# Nanobody variants against endoribonuclease YoeB

Target, endoribonuclease YoeB from Lactobacillaceae: MNNWHVQAVKSARKDLKKARQSNLNRALMEIIDTLRTNPYAQTQSFEKLTPPAAGKYSRRLNSQHRVVYIIDIPSHTVTILSAWSHYE

Starting nanobody, numbered sequentially along the chain: QVQLQESGGGLVQAGGSLRLSCAASGRTYSLASVGWFRQAPGKEREFVAAVALSDGSTYYADSVKGRFTISRDNAKNTVFLQMNSLKPEDTAVYYCAGSVLEGLTSDADDYDYWGKGTQVTVSS

This is the structural model for those sequences.
């Protein structure tokens, strides 16, 4: 199929550990599955972030936390940049 | 959503060989990599090896380099750990673990699914 490769920068892995160890683990797994299937899906409060030229997108884990990522269409790759607000 | 089951453990004499298998079932297309960890009694769990399911690239702990080989068979949804030149200090419960993200890692917290473990005992 047209599955996307989902990876994370090293700094985002700390955020992902927090989400995995919390009550947000299921929400995180659903977001990653969505990113693998269609990173533009109109679910999970999908949003293209300002400034648009930065090419960043977000999806919400809950009302307080979001997963921020970029999309590389030629390589079919999604890279997670952050996954947890440090002020929550 | 993904189940992992180890097999192939047992008792082996020092210098011997053993091959572990990790069979994945369920939503196996969700897995990007598989790793092996081990835990001896009274010790912390330690990383052994990992393989990327997409291209077969590998990453090994220093303590097993040259003796252990990790490999994958995507058609059978199975990952193998070939263990050669076994030593008594390799005695442990061996766990298979799966990650949904690309990128090989030795951090147990980066793995999303875990098997129940298989005992490997190396006698002198």
């Amino acid at each position: 199929m047209n599955n996307w490769h989902v990876q994370a920068v090293k700094s985002a892995r700390k955020d992902l550990k927090k989400a995995r160890q919390s009550n947000l683990n299921r929400a995180l797994m659903e977001i990653i599955d969505t990113l693998r299937t269609n990173p533009y899906a109109q679910t999970q409060s999908f949003e293209k972030l300002t400034p648009p030229a930065a090419g960043k997108y977000s999806r919400r884990l809950n009302s307080q936390h979001r997963v921020v990522y970029i999309i590389d269409i030629p390589s079919h790759t999604v890279t997670i940049l952050s996954a947890w607000s440090h002020y929550e | 959503q993904v189940q992992l089951q180890e097999s192939g453990g047992g008792l082996v004499q020092a210098g011997g060989s053993l091959r572990l298998s990790c069979a994945a079932s369920g939503r196996t297309y969700s897995l990007a990599s598989v790793g092996w960890f081990r835990q001896a009694p009274g010790k912390e769990r330690e990383f052994v090896a990992a393989v990327a399911l997409s291209d077969g690239s590998t990453y090994y702990a220093d303590s097993v380099k040259g003796r252990f080989t990790i490999s994958r068979d995507n058609a059978k949804n199975t990952v193998f750990l070939q263990m050669n030149s076994l030593k008594p200090e390799d005695t442990a419960v061996y766990y298979c673990a799966g990650s949904v993200l690309e990128g090989l890692t030795s951090d147990a917290d980066d793995y999303d699914y875990w098997g129940k473990g298989t005992q490997v005992t190396v006698s002198s």

The structures and binding effects below may be plausible, but all are computed predictions rather than measurements.

## CDR3 and CDR2

Problem: Should I prioritize the binder mutations Leu101→Met and Asp112→Thr, made together in CDR3?

Solution: No, predicted binding falls, so the starting design remains the template, meaning the best design so far. There, Leu101 rests against target Val6 and Asp112 forms a salt bridge with target Arg20. Threonine lacks the charge for that bridge, but the variant cannot be placed reliably on the target, and neither mutation can be singled out.

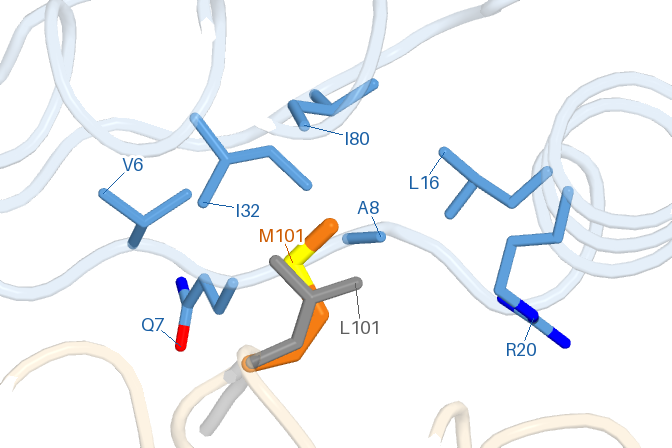
Leu101→Met near target Val6, Leu16 and Ile32, with the old side chain gray, the new one orange and target residues blue. In every panel, a dashed line is a polar contact in that particular model; some don't hold up in repeat predictions, and the text doesn't count them.

Problem: Does Asp112→Trp alone impair binding to the target?

Solution: No, it improves predicted binding, and this variant becomes the template. The salt bridge is gone, but the tryptophan still lies against target Arg20 and also reaches target Leu28, Met29 and Ile32. Covering this hydrophobic helical surface with a broad ring probably repays the lost charge pair.

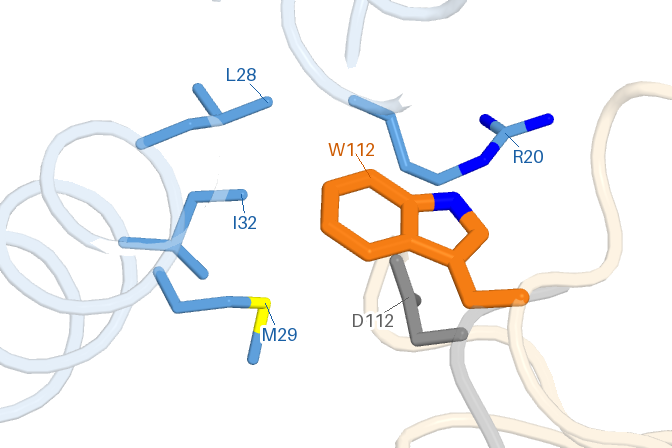
Asp112→Trp with target Arg20, Leu28, Met29 and Ile32.

Problem: Do Ser54→Asp in CDR2, with Val100→Thr and Glu102→Ser in CDR3, compromise binding relative to the template?

Solution: Yes, they are predicted to compromise it. Asp54 gains a hydrogen bond to target His5. Ser102 keeps the backbone pairing with target Val6 but gives up the glutamate's hydrogen bond to His5 and some of its packing. Thr100 retains target Ile32 but loses Met29. A hydroxyl may suit that greasy patch poorly, though these effects cannot be separated.

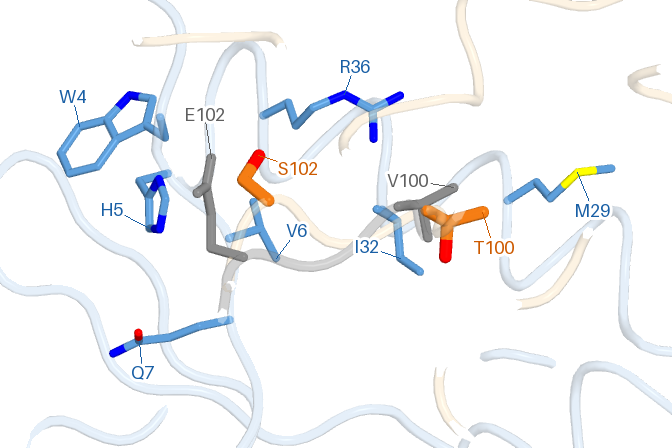
Glu102→Ser and Val100→Thr with target His5, Val6, Met29 and Ile32.

Problem: Does the variant with Ser54→Gly, Asp109→Asn and Tyr111→Asn enhance binding?

Solution: No, it reduces predicted binding. Binder positions 54 and 111 had little contact to lose. The clearest change is at 109, where a salt bridge to target Lys17 becomes a neutral hydrogen bond. Losing that attraction is a plausible cause, although glycine or the missing tyrosine ring could also unsettle the loops.

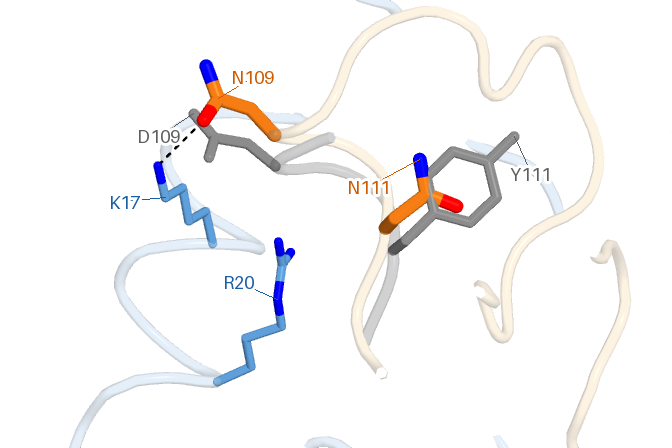
Asp109→Asn and Tyr111→Asn with target Lys17 and Arg20.

## CDR1 and the middle of CDR3

Problem: My colleague thinks the variant with Tyr29→Asn in CDR1 and Thr105→Val in CDR3 binds more poorly than the template. Is that true?

Solution: No, predicted binding is comparable, and the template stays. Tyr29 only grazes target Asp33 and Arg36, and asparagine still brushes Arg36. Valine gives up the faint contact of Thr105 with target Arg13. Neither original side chain appears to contribute much.

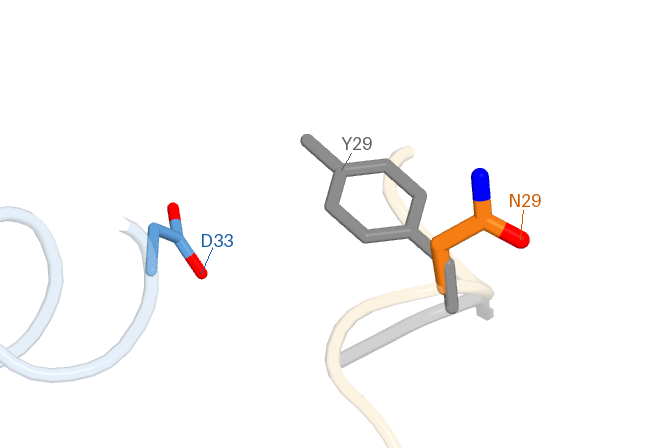
Tyr29→Asn beside target Asp33.

Problem: Should I prioritize Thr105→Ala?

Solution: There is no particular reason to; predicted binding is about the same, so the template is kept. Like valine, alanine loses the glancing contact with target Arg13, suggesting a tolerant position. Elsewhere, binder Tyr29 gains a backbone hydrogen bond to target Arg36, while binder Trp112 slips off target Ile32.

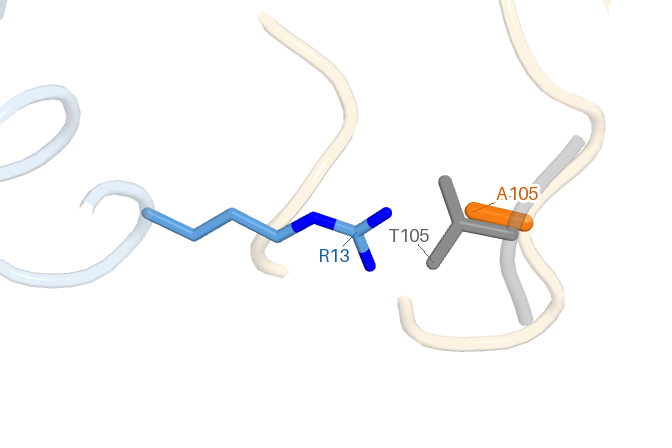
Thr105→Ala beside target Arg13.

Problem: Does Leu101→Val impair binding?

Solution: Yes, binding is predicted to be impaired. Leucine sits snugly against target Val6, whereas valine only skims Val6, Gln7, Leu16 and Arg36. Both are hydrophobic, so shape is the likely difference: valine is shorter and branches next to the backbone, leaving the space between the target's strand and helices less well filled.

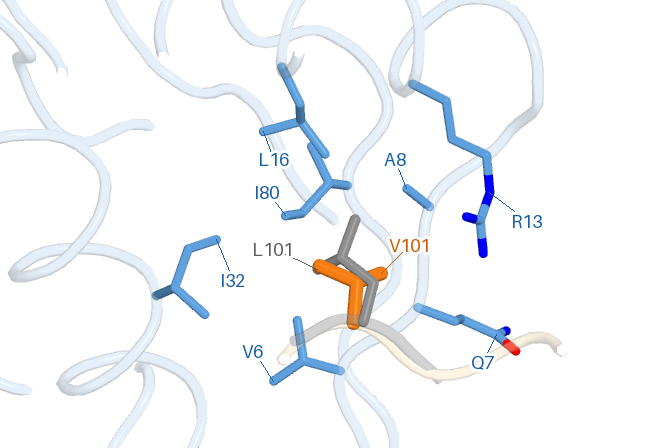
Leu101→Val among target Val6, Gln7, Leu16 and Ile32.

Problem: Do the CDR1 mutations Tyr29→Leu, Ser30→Gly and Leu31→Val compromise binding relative to the template?

Solution: Yes, the predicted binding is weaker. Gly30 preserves the backbone hydrogen bond to target Arg36, and binder positions 29 and 31 remain marginal. Binder Arg27 loses its salt bridge with target Asp33, but that may merely reflect an altered loop. The contacts do not establish a cause.

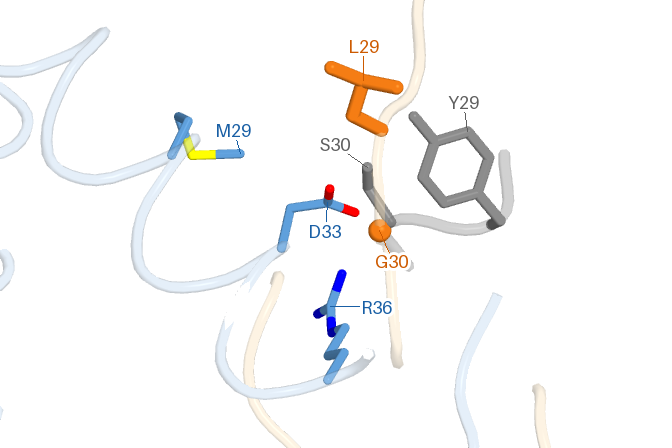
Ser30→Gly and Tyr29→Leu with target Met29, Asp33 and Arg36.

## CDR3 along the target's strand and helices

Problem: Does the Tyr113→Pro variant enhance binding?

Solution: No, it is expected to reduce binding. A faint contact with target Met29 gives way to an equally faint one with target Arg20. Neighbouring binder Trp112 leaves target Ile32, but that also happens harmlessly with Thr105→Ala. The contacts explain little, and proline's restricted backbone may simply suit this end of CDR3 poorly.

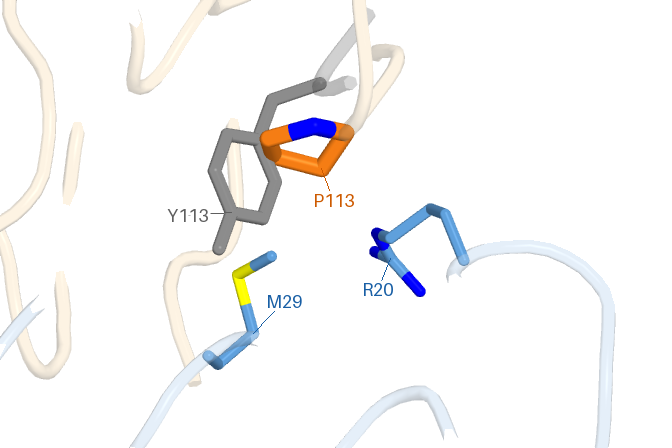
Tyr113→Pro with target Arg20 and Met29.

Problem: My colleague expects Leu101→Tyr, Glu102→Ile and Gly103→Ser together to bind more poorly than the template. Do you agree?

Solution: Yes, the prediction supports your colleague. Tyr101 reaches beyond target Val6 to Ala8 and Leu16. Ile102 keeps the backbone pairing with Val6 but loses the side-chain contacts along that strand, and position 103 stays clear of the target. Tyrosine may fit awkwardly, or the loop may need glycine's flexibility; this variant cannot distinguish the causes.

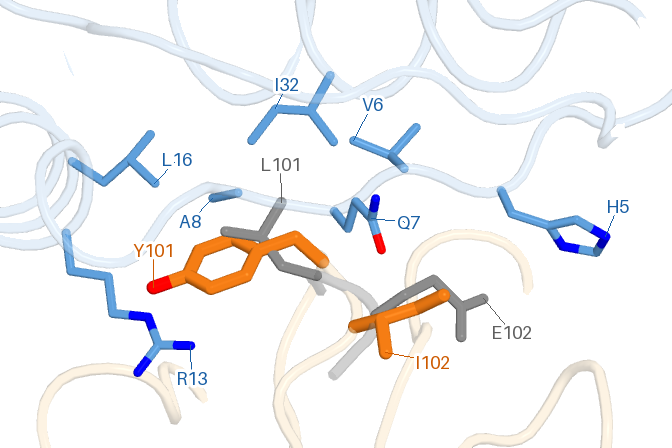
Leu101→Tyr and Glu102→Ile with target His5, Val6, Ala8 and Leu16.

Problem: Should I prioritize Val100→Trp?

Solution: No, deprioritize it, as modelled binding falls. Valine covers target Met29 and Ile32 while its backbone hydrogen-bonds to Arg36. Tryptophan keeps Ile32 and reaches target Val6, Leu16 and Ile80, but forfeits Met29 and that hydrogen bond. Binder Ser30 loses its bond to Arg36 too. Despite some new contacts nearby, the bulky ring seems to displace a useful backbone arrangement.

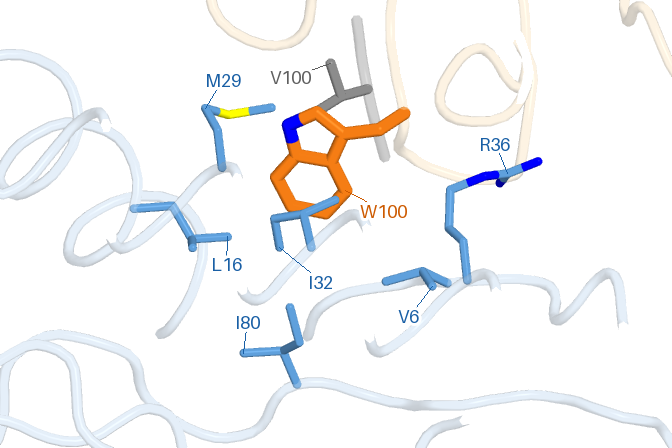
Val100→Trp with target Val6, Leu16, Met29, Ile32, Arg36 and Ile80.

Problem: Does Leu101→Arg impair binding?

Solution: Yes, predicted binding is severely impaired. Leucine's contact with target Val6 has no counterpart to inspect, because the variant yields no trustworthy bound arrangement. Arginine would bring a long, charged side chain into a hydrophobic site bordered by positive residues, which probably disfavors both burial and approach.

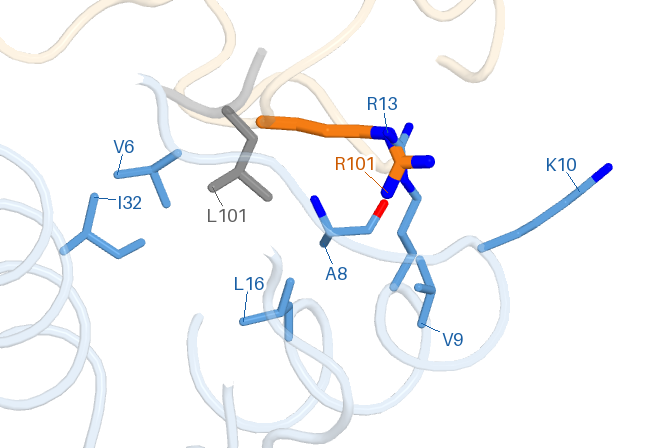
Leu101→Arg, laid onto the template's pose, with target Val6, Lys10, Arg13, Leu16 and Ile32.

Problem: Do Glu102→Ser, Asp110→His and Tyr113→Asp compromise binding relative to the template?

Solution: No, they are a predicted improvement, and all three enter the template. Ser102 retains the backbone pairing with target Val6 while shedding some side-chain contacts. His110 gives up a salt bridge with target Arg13, but binder Asp107 now pairs with Arg13 and Lys10. Asp113 replaces a marginal tyrosine contact with a salt bridge to target Arg20, which binder Gln1 also hydrogen-bonds. Better-placed negative charges may explain the gain, though no mutation is isolated. Ser102 has now appeared in both a losing and a winning combination.

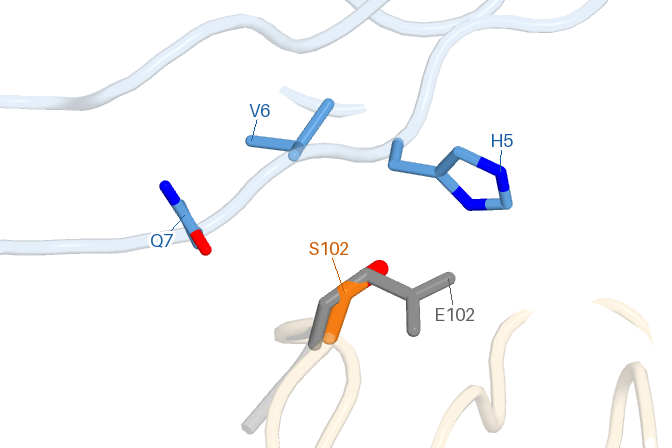
Glu102→Ser with target His5, Val6 and Gln7.

## Across the CDR loops

Problem: Does the variant with Ser30→Arg, Ser54→Ile and Val100→Glu enhance binding?

Solution: No, predicted binding is essentially unaltered, and the template stands. Arg30 adds a salt bridge with target Asp33 but sits near the like-charged Arg36. Ile54 settles against target His5. Glu100 pairs with target Arg20 while retaining Met29, and both 30 and 100 keep their backbone bonds to Arg36. Repulsion and the cost of stripping water from charges may offset the additions.

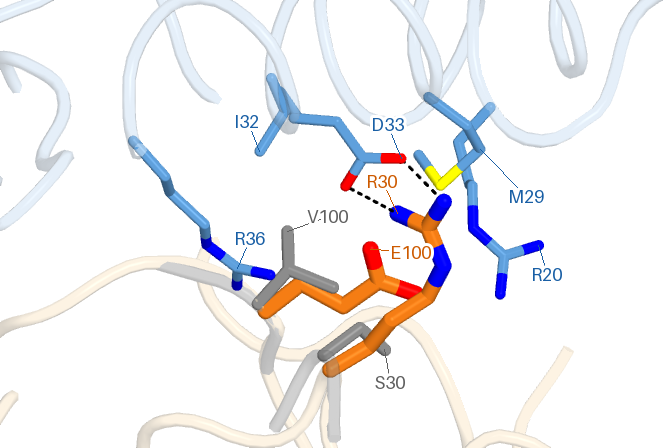
Val100→Glu and Ser30→Arg with target Arg20, Met29, Asp33 and Arg36.

Problem: Is my colleague right that the variant with Ser30→Glu, Asp109→Gln and His110→Asn binds more poorly than the template?

Solution: Yes, it is predicted to bind far more poorly. The binder shifts, with Glu30 reaching target Arg20 and Met29, and both 30 and 100 losing their backbone bonds to target Arg36. Gln109 loses the salt bridge with target Lys17, Asp107 parts from target Lys10, and position 110 stays peripheral. Removing one negative charge and adding another elsewhere may favor this poorer placement.

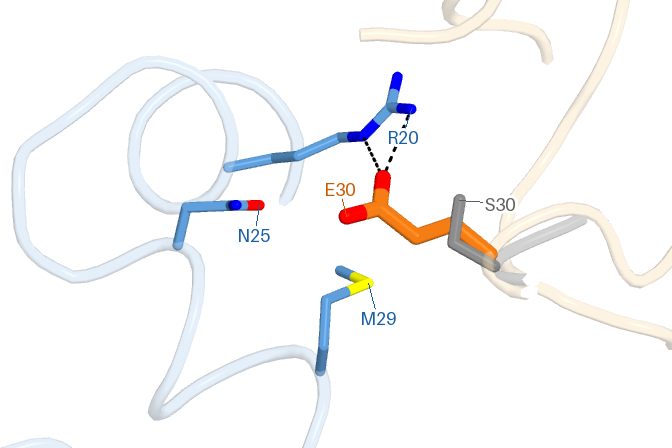
Ser30→Glu with target Arg20, Asn25 and Met29, the old binder being laid onto the new pose.

Problem: Should I prioritize Ser102→Lys?

Solution: Not particularly; computed binding hardly changes, so serine stays. Both residues lie against target His5 and pair with the backbone of target Val6. Since very different side chains perform alike, the main chain probably does most of the work here.

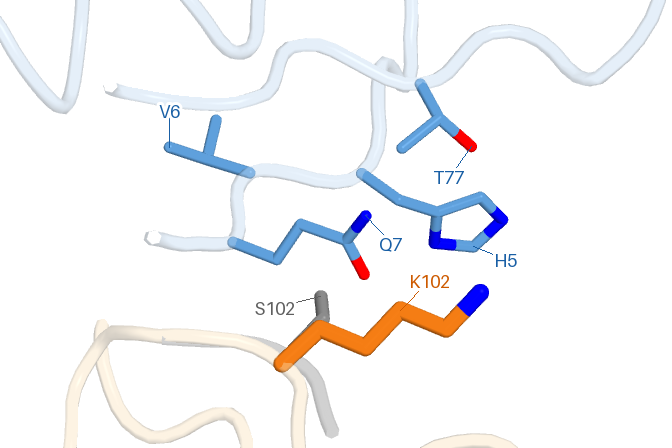
Ser102→Lys with target His5, Val6, Gln7 and Thr77.

Problem: Do Arg27→Lys in CDR1 and Ser99→Ala in CDR3 impair binding?

Solution: No, they improve predicted binding, and both are kept. Lys27 abandons arginine's contact with target Met29 and its salt bridge with Asp33, while position 99 has no lasting contact before or after. Meanwhile, binder Leu101 gains packing against target Gln7, Ile32 and Ile80. The benefit may therefore be indirect, through better seating of CDR3, but it cannot be assigned to either mutation alone.

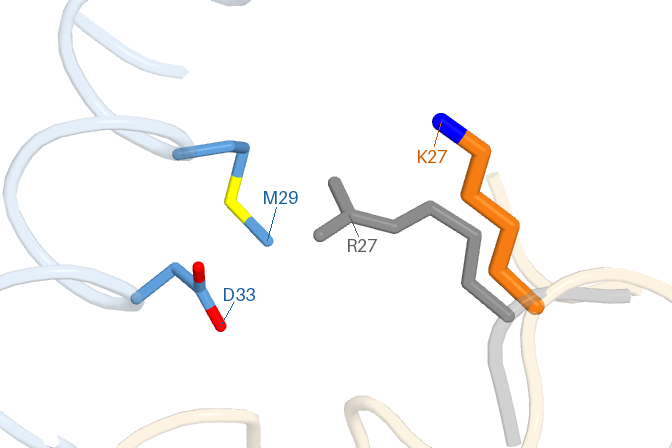
Arg27→Lys with target Met29 and Asp33.

## The resulting interface

The best design carries Arg27→Lys, Ser99→Ala, Glu102→Ser, Asp110→His, Asp112→Trp and Tyr113→Asp. It has a confidently modelled interface and is predicted to bind far better than the starting nanobody.

Its sequence: QVQLQESGGGLVQAGGSLRLSCAASGKTYSLASVGWFRQAPGKEREFVAAVALSDGSTYYADSVKGRFTISRDNAKNTVFLQMNSLKPEDTAVYYCAGAVLSGLTSDADHYWDWGKGTQVTVSS

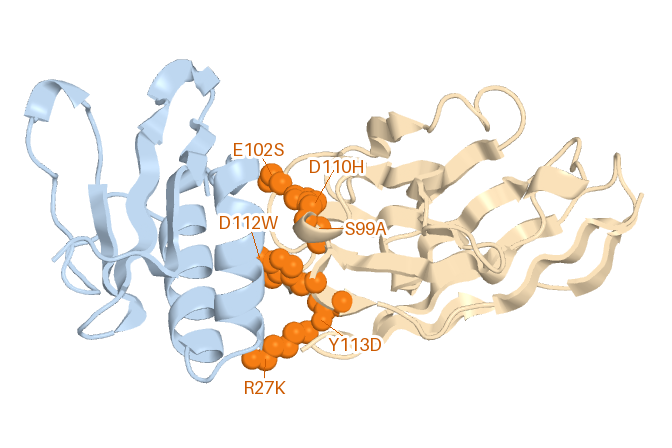
The final complex, with the target pale blue, the binder pale orange and the side chains that differ from the start as orange spheres.

The predictions favor a hydrophobic center supplied by CDR3. Binder position 112 suits a large aromatic residue, with tryptophan finally covering target Leu16, Lys17, Arg20, Leu28 and Ile32. Position 101 suits leucine, fitted against target Val6, Gln7, Ile32 and Ile80. Valine at 100 covers target Met29 and Ile32.

Around this center, the predictions favor keeping backbone hydrogen bonds from binder 30 and 100 to target Arg36, and from 102 to target Val6. They also favor acidic residues facing the target's basic helix: Asp107 toward Arg13, Asp109 toward Lys14 and Lys17, and Asp113 toward Arg20. Position 105 tolerates small substitutions, 102 accepts serine or lysine, and a salt bridge to target Asp33 appears dispensable.

The predictions advise against valine and especially arginine at 101, tryptophan at 100 and proline at 113. Neutralizing Asp109 also looks risky, although it was tested only alongside other mutations.